Student: How does the starting design sit on its target?

Tutor: It is a nanobody against a DUF2531 family protein from Chitinibacter. Every structure and binding outcome here is a prediction, with no experiment behind it.

Student: Here are the chains, numbered sequentially rather than by an antibody scheme.

Target: MLISAALFLAVATIPSPTSERDQLRQSEHMYWRAINTQQIDLWMGKEEVWRLTVSPNCPAWPTGNLTLVTRKGHFKRQQSIVANASDSCRLMRIEPQPGSANHSLPTLKVLTVDVNSPKGNNKP

Starting nanobody: QVQLVESGGGLVQTGDSLRLSCAASGRTISSLSVGWFRQAPGKERELVAAILSNGDSAYYADFAKGRFTISRDNAKNMLYLRMSSLKPEDTAVYYCAATDSKSFYSDPNKLQYWGQGTQVTVSS

This is the structural model for those sequences.
């Protein structure tokens, strides 16, 4: 607990380097490209690109459109965002990728299932 | 404009399989994001599975993974839920639901079109 009273005092709140985020609001039209087995680039528009990194035990990326999970309209770090993946497959990092914005927009789309807690006992 | 009619519910035993059907009319099912919800007695309506209009991948709630399969037949304008290894806790009214949105939502209040429901009862 005290780990660190000294560590606590030495650790001022360090801002995320270079605009890394803990969550990212989904866009109406999103596109994607695989970078490697753990990373995709996500286009939120022609000039807004984010690199998403997932943990190692995630399923392979599909060859077509990608279905991701949002919560209250956001992709959230430390939560599972890959549909049908185990709980150990989690979003680990969200980083801006402005260099990718210089490439043509990918054609493959990202679709979302937004998983919110229903408020009260709602009917359709 | 969109009508959804579920069928295929009934009384089954623990361990059985059952296929639910949802007939869509008014629009082609391929133009919609569609899914299944269920509501057990005394509980809130909860998302079971979804297929989005632009994707081949499906989303499954944790309790459905490995036991339930959602599918659609665009030529027949049908949505299906095949349930296997049924348990008493799967007892519920099952609803077909749809939206014009590219995203799907676990919040029932965000879905536009609903069927009347079909009862599934799993005896021990």
């Amino acid at each position: 607990m005290l780990i660190s009273a000294a560590l606590f005092l030495a650790v001022a709140t360090i801002p995320s380097p270079t605009s890394e985020r803990d969550q990212l609001r989904q866009s109406e039209h999103m596109y994607w490209r695989a970078i490697n087995t753990q990373q995709i680039d996500l286009w939120m528009g022609k000039e807004e690109v984010w690199r998403l990194t997932v943990s190692p035990n995630c399923p392979a990326w599909p060859t077509g459109n990608l279905t991701l999970v949002t919560r209250k309209g956001h992709f959230k770090r430390q939560q599972s965002i890959v549909a049908n993946a185990s709980d150990s497959c989690r979003l680990m990092r969200i980083e801006p990728q402005p260099g990718s914005a210089n490439h043509s927009l990918p054609t493959l789309k990202v679709l979302t299932v937004d998983v919110n807690s229903p408020k009260g006992n709602n009917k359709p | 404009q969109v009508q959804l009619v579920e069928s295929g519910g009934g009384l089954v035993q623990t361990g059985d399989s059952l296929r639910l059907s949802c007939a869509a009319s008014g629009r082609t099912i391929s133009s919609l994001s569609v899914g299944w919800f269920r509501q057990a007695p005394g509980k809130e309506r909860e998302l079971v599975a979804a297929i989005l209009s632009n994707g081949d991948s499906a989303y499954y709630a944790d309790f459905a993974k490995g036991r339930f399969t959602i599918s659609r037949d665009n030529a027949k304008n049908m949505l299906y839920l095949r349930m296997s290894s049924l348990k008493p806790e799967d007892t519920a009214v099952y609803y077909c639901a749809a939206t014009d949105s590219k995203s799907f939502y676990s919040d029932p209040n965000k879905l536009q079109y609903w069927g009347q429901g079909t009862q599934v009862t799993v005896s021990s």

Tutor: In CDR3, the binder's Phe104 and Ser106 pair backbone to backbone with the target strand at Thr112 and Asp114. In CDR2, Leu52 and Tyr59 cover a hydrophobic patch of target Val69, Leu111, Val113 and Val115, while their neighbours hydrogen-bond to target Asn65, Thr67 and Asn84.

Student: If we make Y105V, do we lose affinity?

Tutor: Yes, predicted affinity falls. This CDR3 residue touches target Asp114 either way, so the contacts explain little. Perhaps a flat ring fits better than a short, branched side chain.

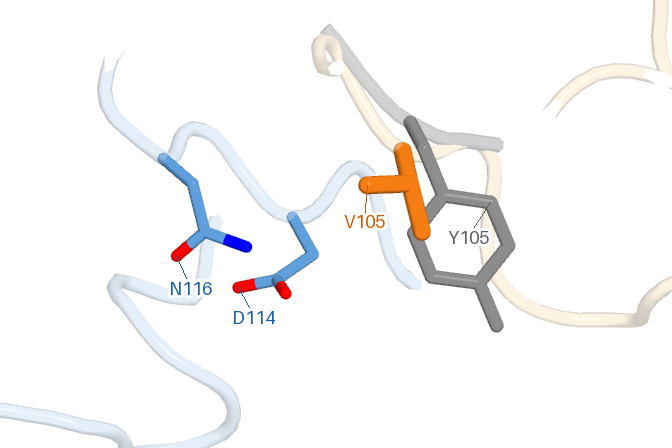
Y105V near target Asp114 and Asn116, with the old side chain gray, the new one orange and target residues blue. Each close-up shows one of several predicted models, with close polar atoms joined by dashes; the discussion ignores those that don't recur across predictions.

Student: Would L52T/N109W bind any differently from the parent, our best design so far?

Tutor: No, it is predicted to bind about the same. Thr52 gives up packing on target Thr112 and Val113 but hydrogen-bonds to target Thr67, which binder Ser57 releases. Trp109 in CDR3 makes no lasting contact. The parent stays.

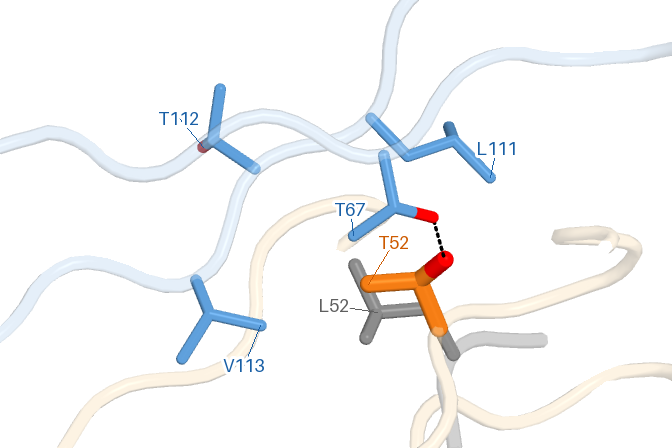
L52T with target Thr67, Leu111, Thr112 and Val113.

Student: Can I order S57N without worrying about losing binding?

Tutor: Yes, predicted binding improves. Serine has one hydrogen bond, to target Thr67. Asparagine bonds with that residue's backbone and reaches target Asn84, probably because its longer amide can span both. Binder Asp56 also gains contact with target Pro62 and Gly64. This becomes the parent.

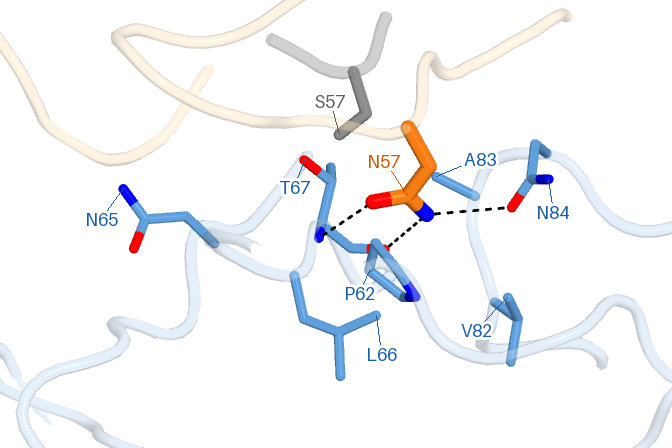
S57N with target Thr67, Ala83 and Asn84.

Student: If L52R/G55A/Y59I/S103P were made, would binding suffer?

Tutor: Yes, severely in the prediction, and no reliable pose emerges. Arginine brings charge to the hydrophobic patch, isoleucine removes the ring covering it, and proline cannot supply Ser103's hydrogen bond to target Thr112. Any of the edits could contribute.

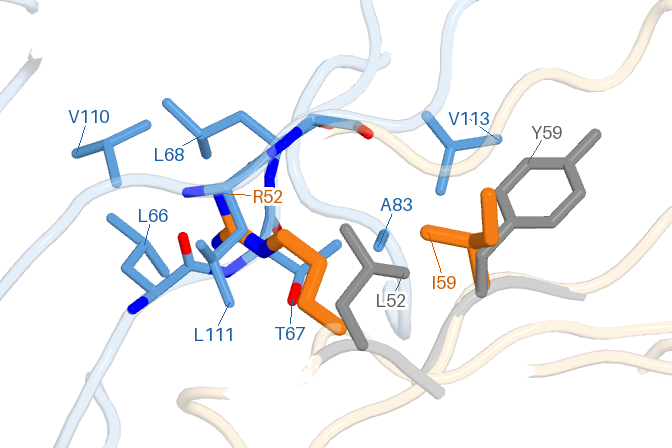
L52R and Y59I laid onto the parent's pose, near target Thr67, Leu111 and Val113.

Student: Would swapping the parent for N54H improve our hit?

Tutor: No, it is predicted to be a lateral change. Position 54 holds target Asn65 through its backbone, which histidine does equally well. We keep the parent.

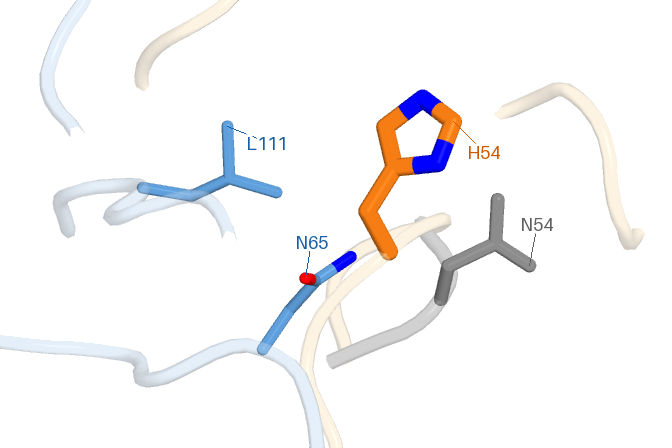
N54H with target Asn65 and Leu111.

Student: Does S53A/N57D/A58T/K102N cost us affinity?

Tutor: Yes, computed affinity drops, and the pose moves. Asp57 still bonds to target Thr67 but loses the backbone bonds there and the link to target Asn84. Aspartate lacks asparagine's side-chain donor, which may matter, though this mutant cannot isolate it.

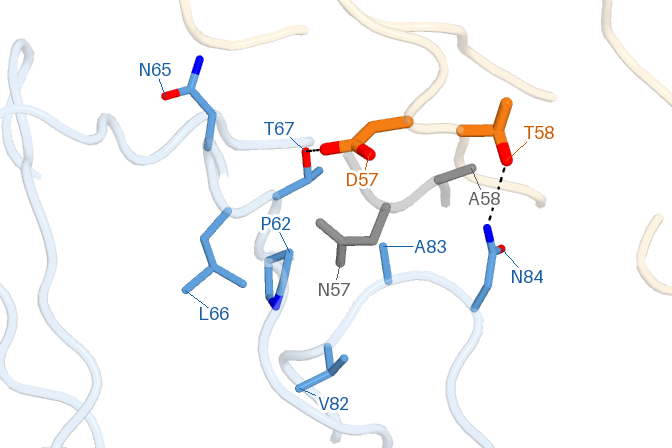
N57D and A58T with target Thr67, Ala83 and Asn84.

Student: Would L52M/G55S bind differently?

Tutor: Yes, more strongly, as modelled. Gly55 only grazes the target, whereas serine's hydroxyl bonds to target Thr67 and the Asn65 backbone. Binder Ser53 gains a bond to Asn65 too. Met52 keeps most of leucine's packing, missing target Thr112. Both edits enter the parent.

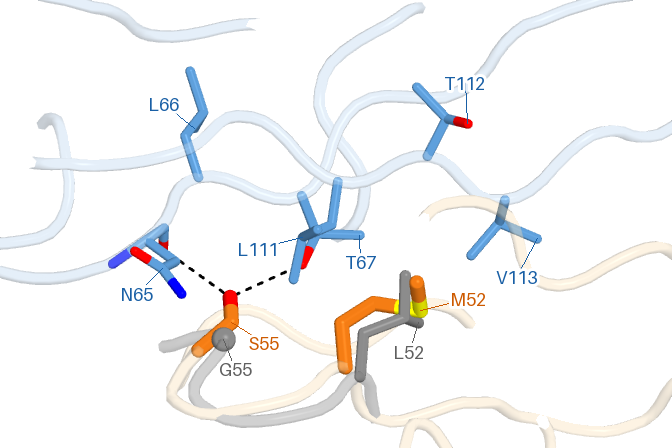
L52M and G55S with target Asn65, Thr67, Leu111 and Val113.

Student: Is D107W safe to order?

Tutor: No, binding likely drops sharply. Asp107 in CDR3 has no stable contact, and tryptophan finds one with target Asn116. But the pose shifts and binder Asn54 loses its backbone pairing with target Asn65, suggesting that the bulk displaces the nanobody.

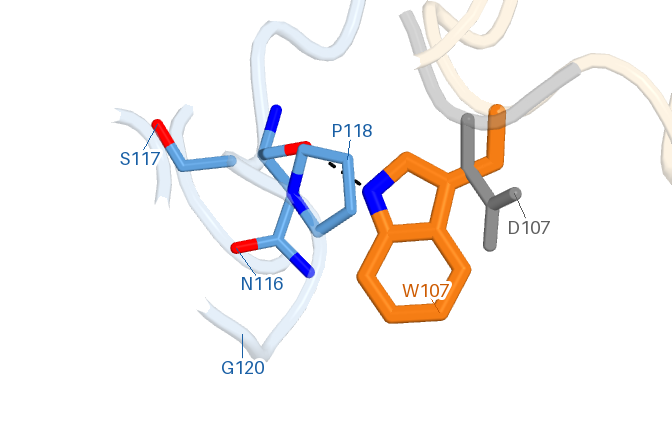
D107W with target Asn116, Ser117 and Pro118.

Student: Would binding suffer with S55H/Y59N?

Tutor: Yes, heavily, according to the prediction, which finds no trustworthy pose. The mutant removes both the hydroxyl bonding to target Asn65 and Thr67 and the ring lying on the target's valines. Either loss could be responsible.

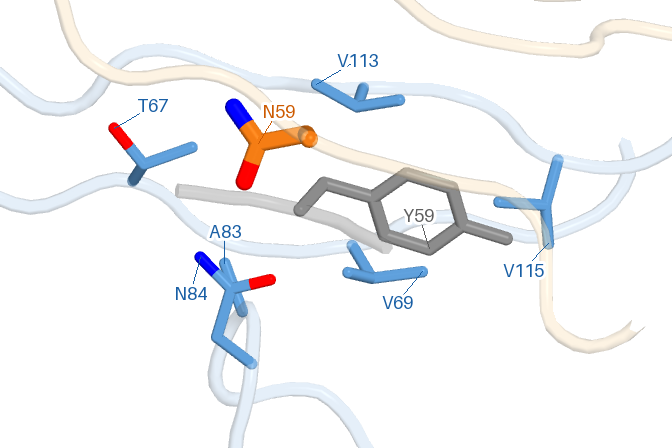
Y59N with target Val69, Val113 and Val115.

Student: Would S106T improve our hit?

Tutor: No, it is a large predicted setback. Threonine keeps serine's bonds to target Asp114 and its packing on Val115, even adding a bond to the Asn116 backbone. The contacts don't explain this result.

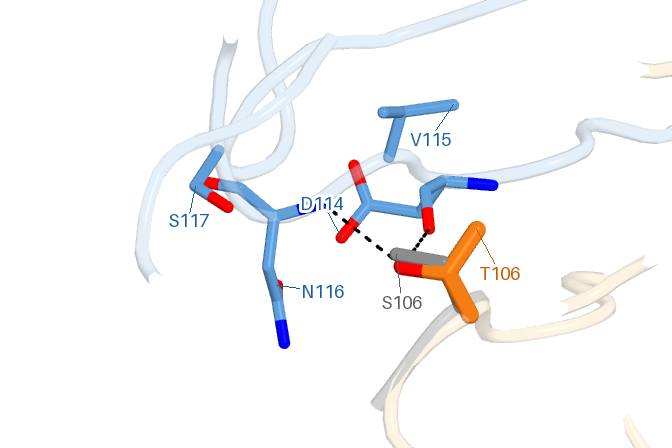
S106T with target Asp114, Val115 and Asn116.

Student: If we make S55K/Y105R, do we lose affinity?

Tutor: Yes, predicted affinity falls steeply. Arg105 still rests on target Asp114, but Lys55 makes none of serine's contacts. Binder Ser53, Asn54 and Asn57 also lose bonds to target Asn65 and Thr67, so a long side chain may unseat CDR2.

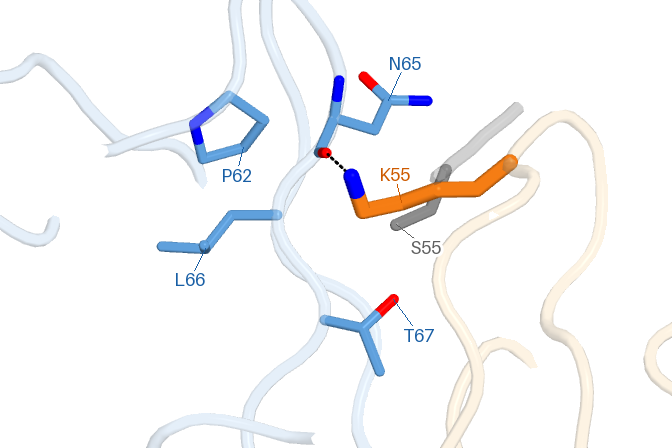
S55K with target Pro62, Asn65 and Thr67.

Student: Would S53R/F104M change how well it binds?

Tutor: Yes, it is modelled to bind far more weakly. Arg53 loses serine's backbone bond to target Asn65. Met104 keeps the strand pairing and touches target Val113, but binder Lys102 releases target Leu111 and Thr112, and Ser103 releases target Gln26. Both loops are disturbed.

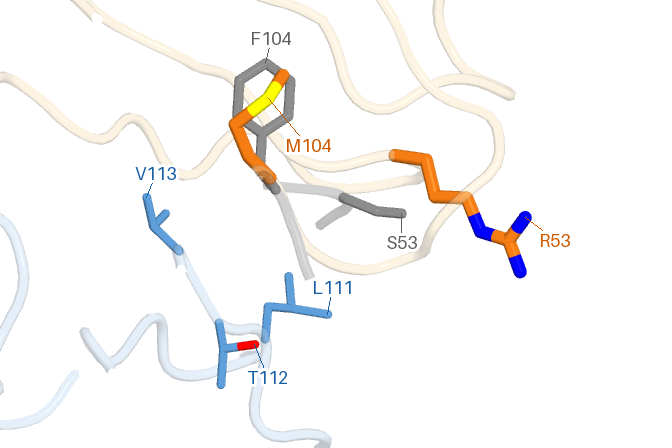
F104M and S53R with target Leu111, Thr112 and Val113.

Student: Can I order Y105H without risking binding?

Tutor: Yes, binding is expected to hold steady. Histidine lies against target Asp114 as tyrosine does and adds a hydrogen bond. Given valine's result, a ring seems to be what suits this spot. The parent is unchanged.

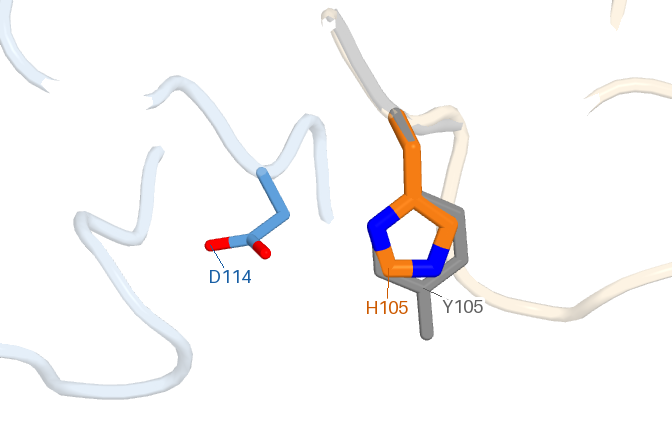
Y105H with target Asp114.

Student: If M52L/K102D/D107N/N109S were made, would binding suffer?

Tutor: No, predicted binding improves. Replacing Lys102 with aspartate creates a salt bridge to target Lys109 and a hydrogen bond to target His29. Leu52 regains target Thr112, Asn107 bonds to the backbone of target Pro118, and Ser109 brushes the target's tail. The charge match is an appealing explanation, but the edits are not separated. All four enter the parent.

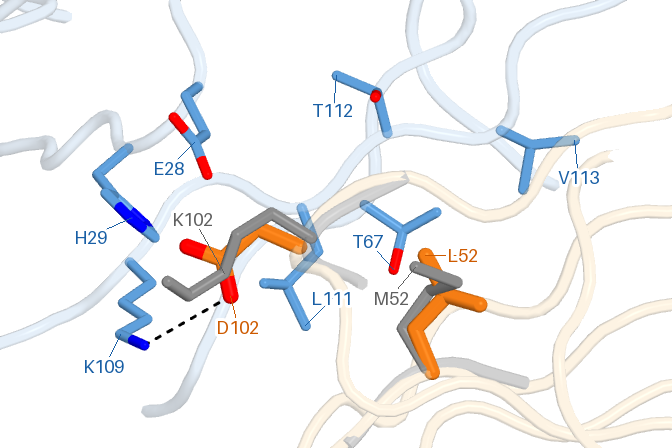
K102D and M52L with target His29, Thr67, Lys109 and Leu111.

Student: Would N57S/Y59F/F104D/Y105R be a better hit?

Tutor: No, the prediction is a major setback, with no dependable pose. Ser57 undoes an earlier gain, Phe59 drops a hydroxyl, and two charges replace rings along the target strand. We cannot tell which matters most.

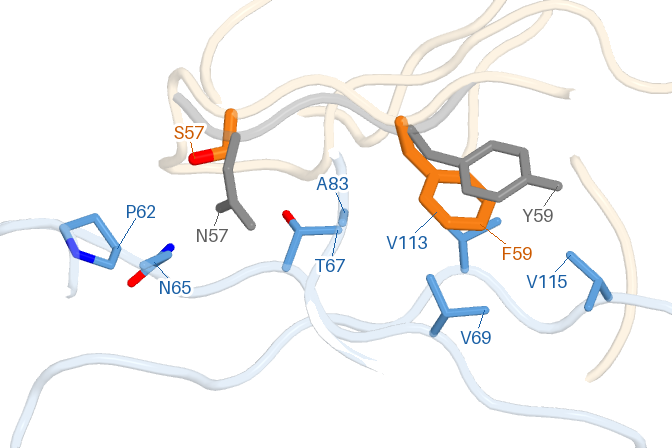
N57S and Y59F laid onto the parent's pose, near target Thr67, Val69, Val113 and Val115.

Student: Do we lose affinity with L52I/S55I/N57E/D102R?

Tutor: Yes, computed affinity falls a long way. Ile52 retains only target Val113, while Ile55 and Glu57 lose the bonds around target Asn65 and Thr67. Arg102 reaches target Met30 and Tyr31, but trades the salt bridge for a like charge beside target Lys109.

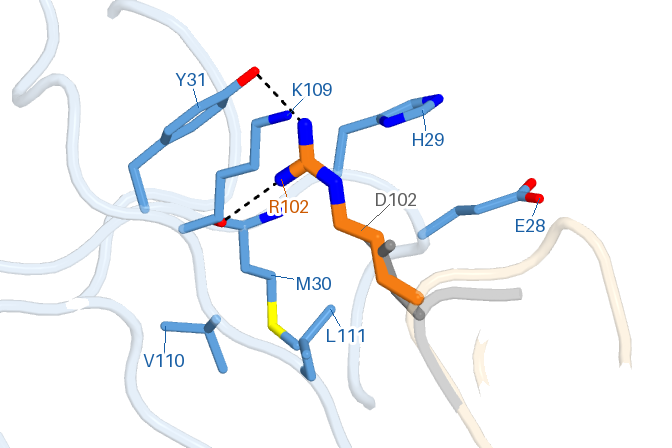
D102R with target His29, Met30, Tyr31 and Lys109.

Student: Would Y59T bind any differently?

Tutor: Yes, much more weakly in the model. Threonine touches target Val69 and Val113 but no longer Val115. The pose shifts, and binder residues 53 to 55 lose their bonds to target Asn65. Tyrosine's broad ring probably steadies all of CDR2.

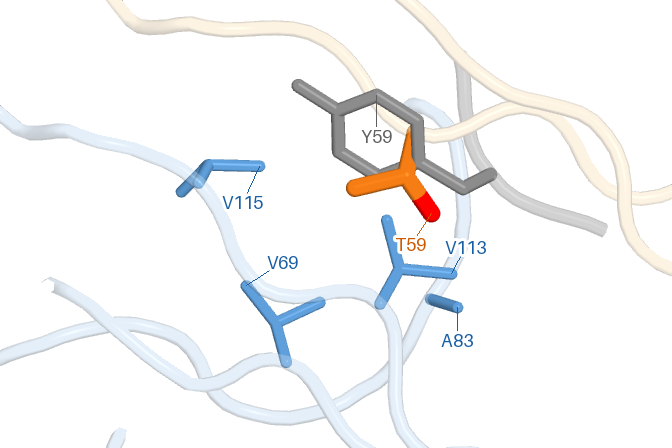
Y59T with target Val69, Val113 and Val115.

Student: Which design comes out best?

Tutor: The one carrying G55S/S57N/K102D/D107N/N109S, with Leu52 restored. It is predicted to bind far better than the start, with a confidently modelled interface.

Final nanobody: QVQLVESGGGLVQTGDSLRLSCAASGRTISSLSVGWFRQAPGKERELVAAILSNSDNAYYADFAKGRFTISRDNAKNMLYLRMSSLKPEDTAVYYCAATDSDSFYSNPSKLQYWGQGTQVTVSS

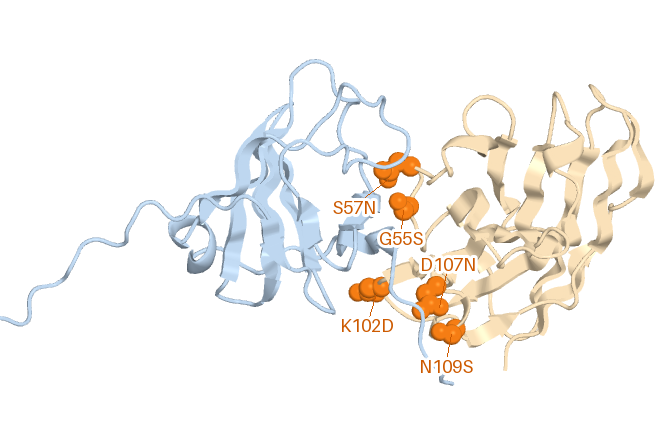
The final complex, with the target pale blue, the binder pale orange and side chains that differ from the start as orange spheres.

Student: So what does this target want from a binder?

Tutor: The predictions favor CDR3 paired along the target strand at Thr112 and Asp114, with serine at binder position 106 and a ring, tyrosine or histidine, at 105. In CDR2, they favor Tyr59 on the target's valines, with leucine or methionine beside it at 52, and compact polar side chains, Ser55 and Asn57, bonding around target Asn65 and Thr67. Asp102 facing target Lys109 and Asn107 by the target's tail look helpful, though that evidence comes from a combined mutant.

They disfavor shrinking the binder's Tyr59, branched side chains at 105 or 106, and tryptophan at 107. Less certainly, avoid bulk at 53 or 55, acids at 57 and positive charge at 102. An added contact alone does not mean better predicted binding, especially when CDR2 loses its hold.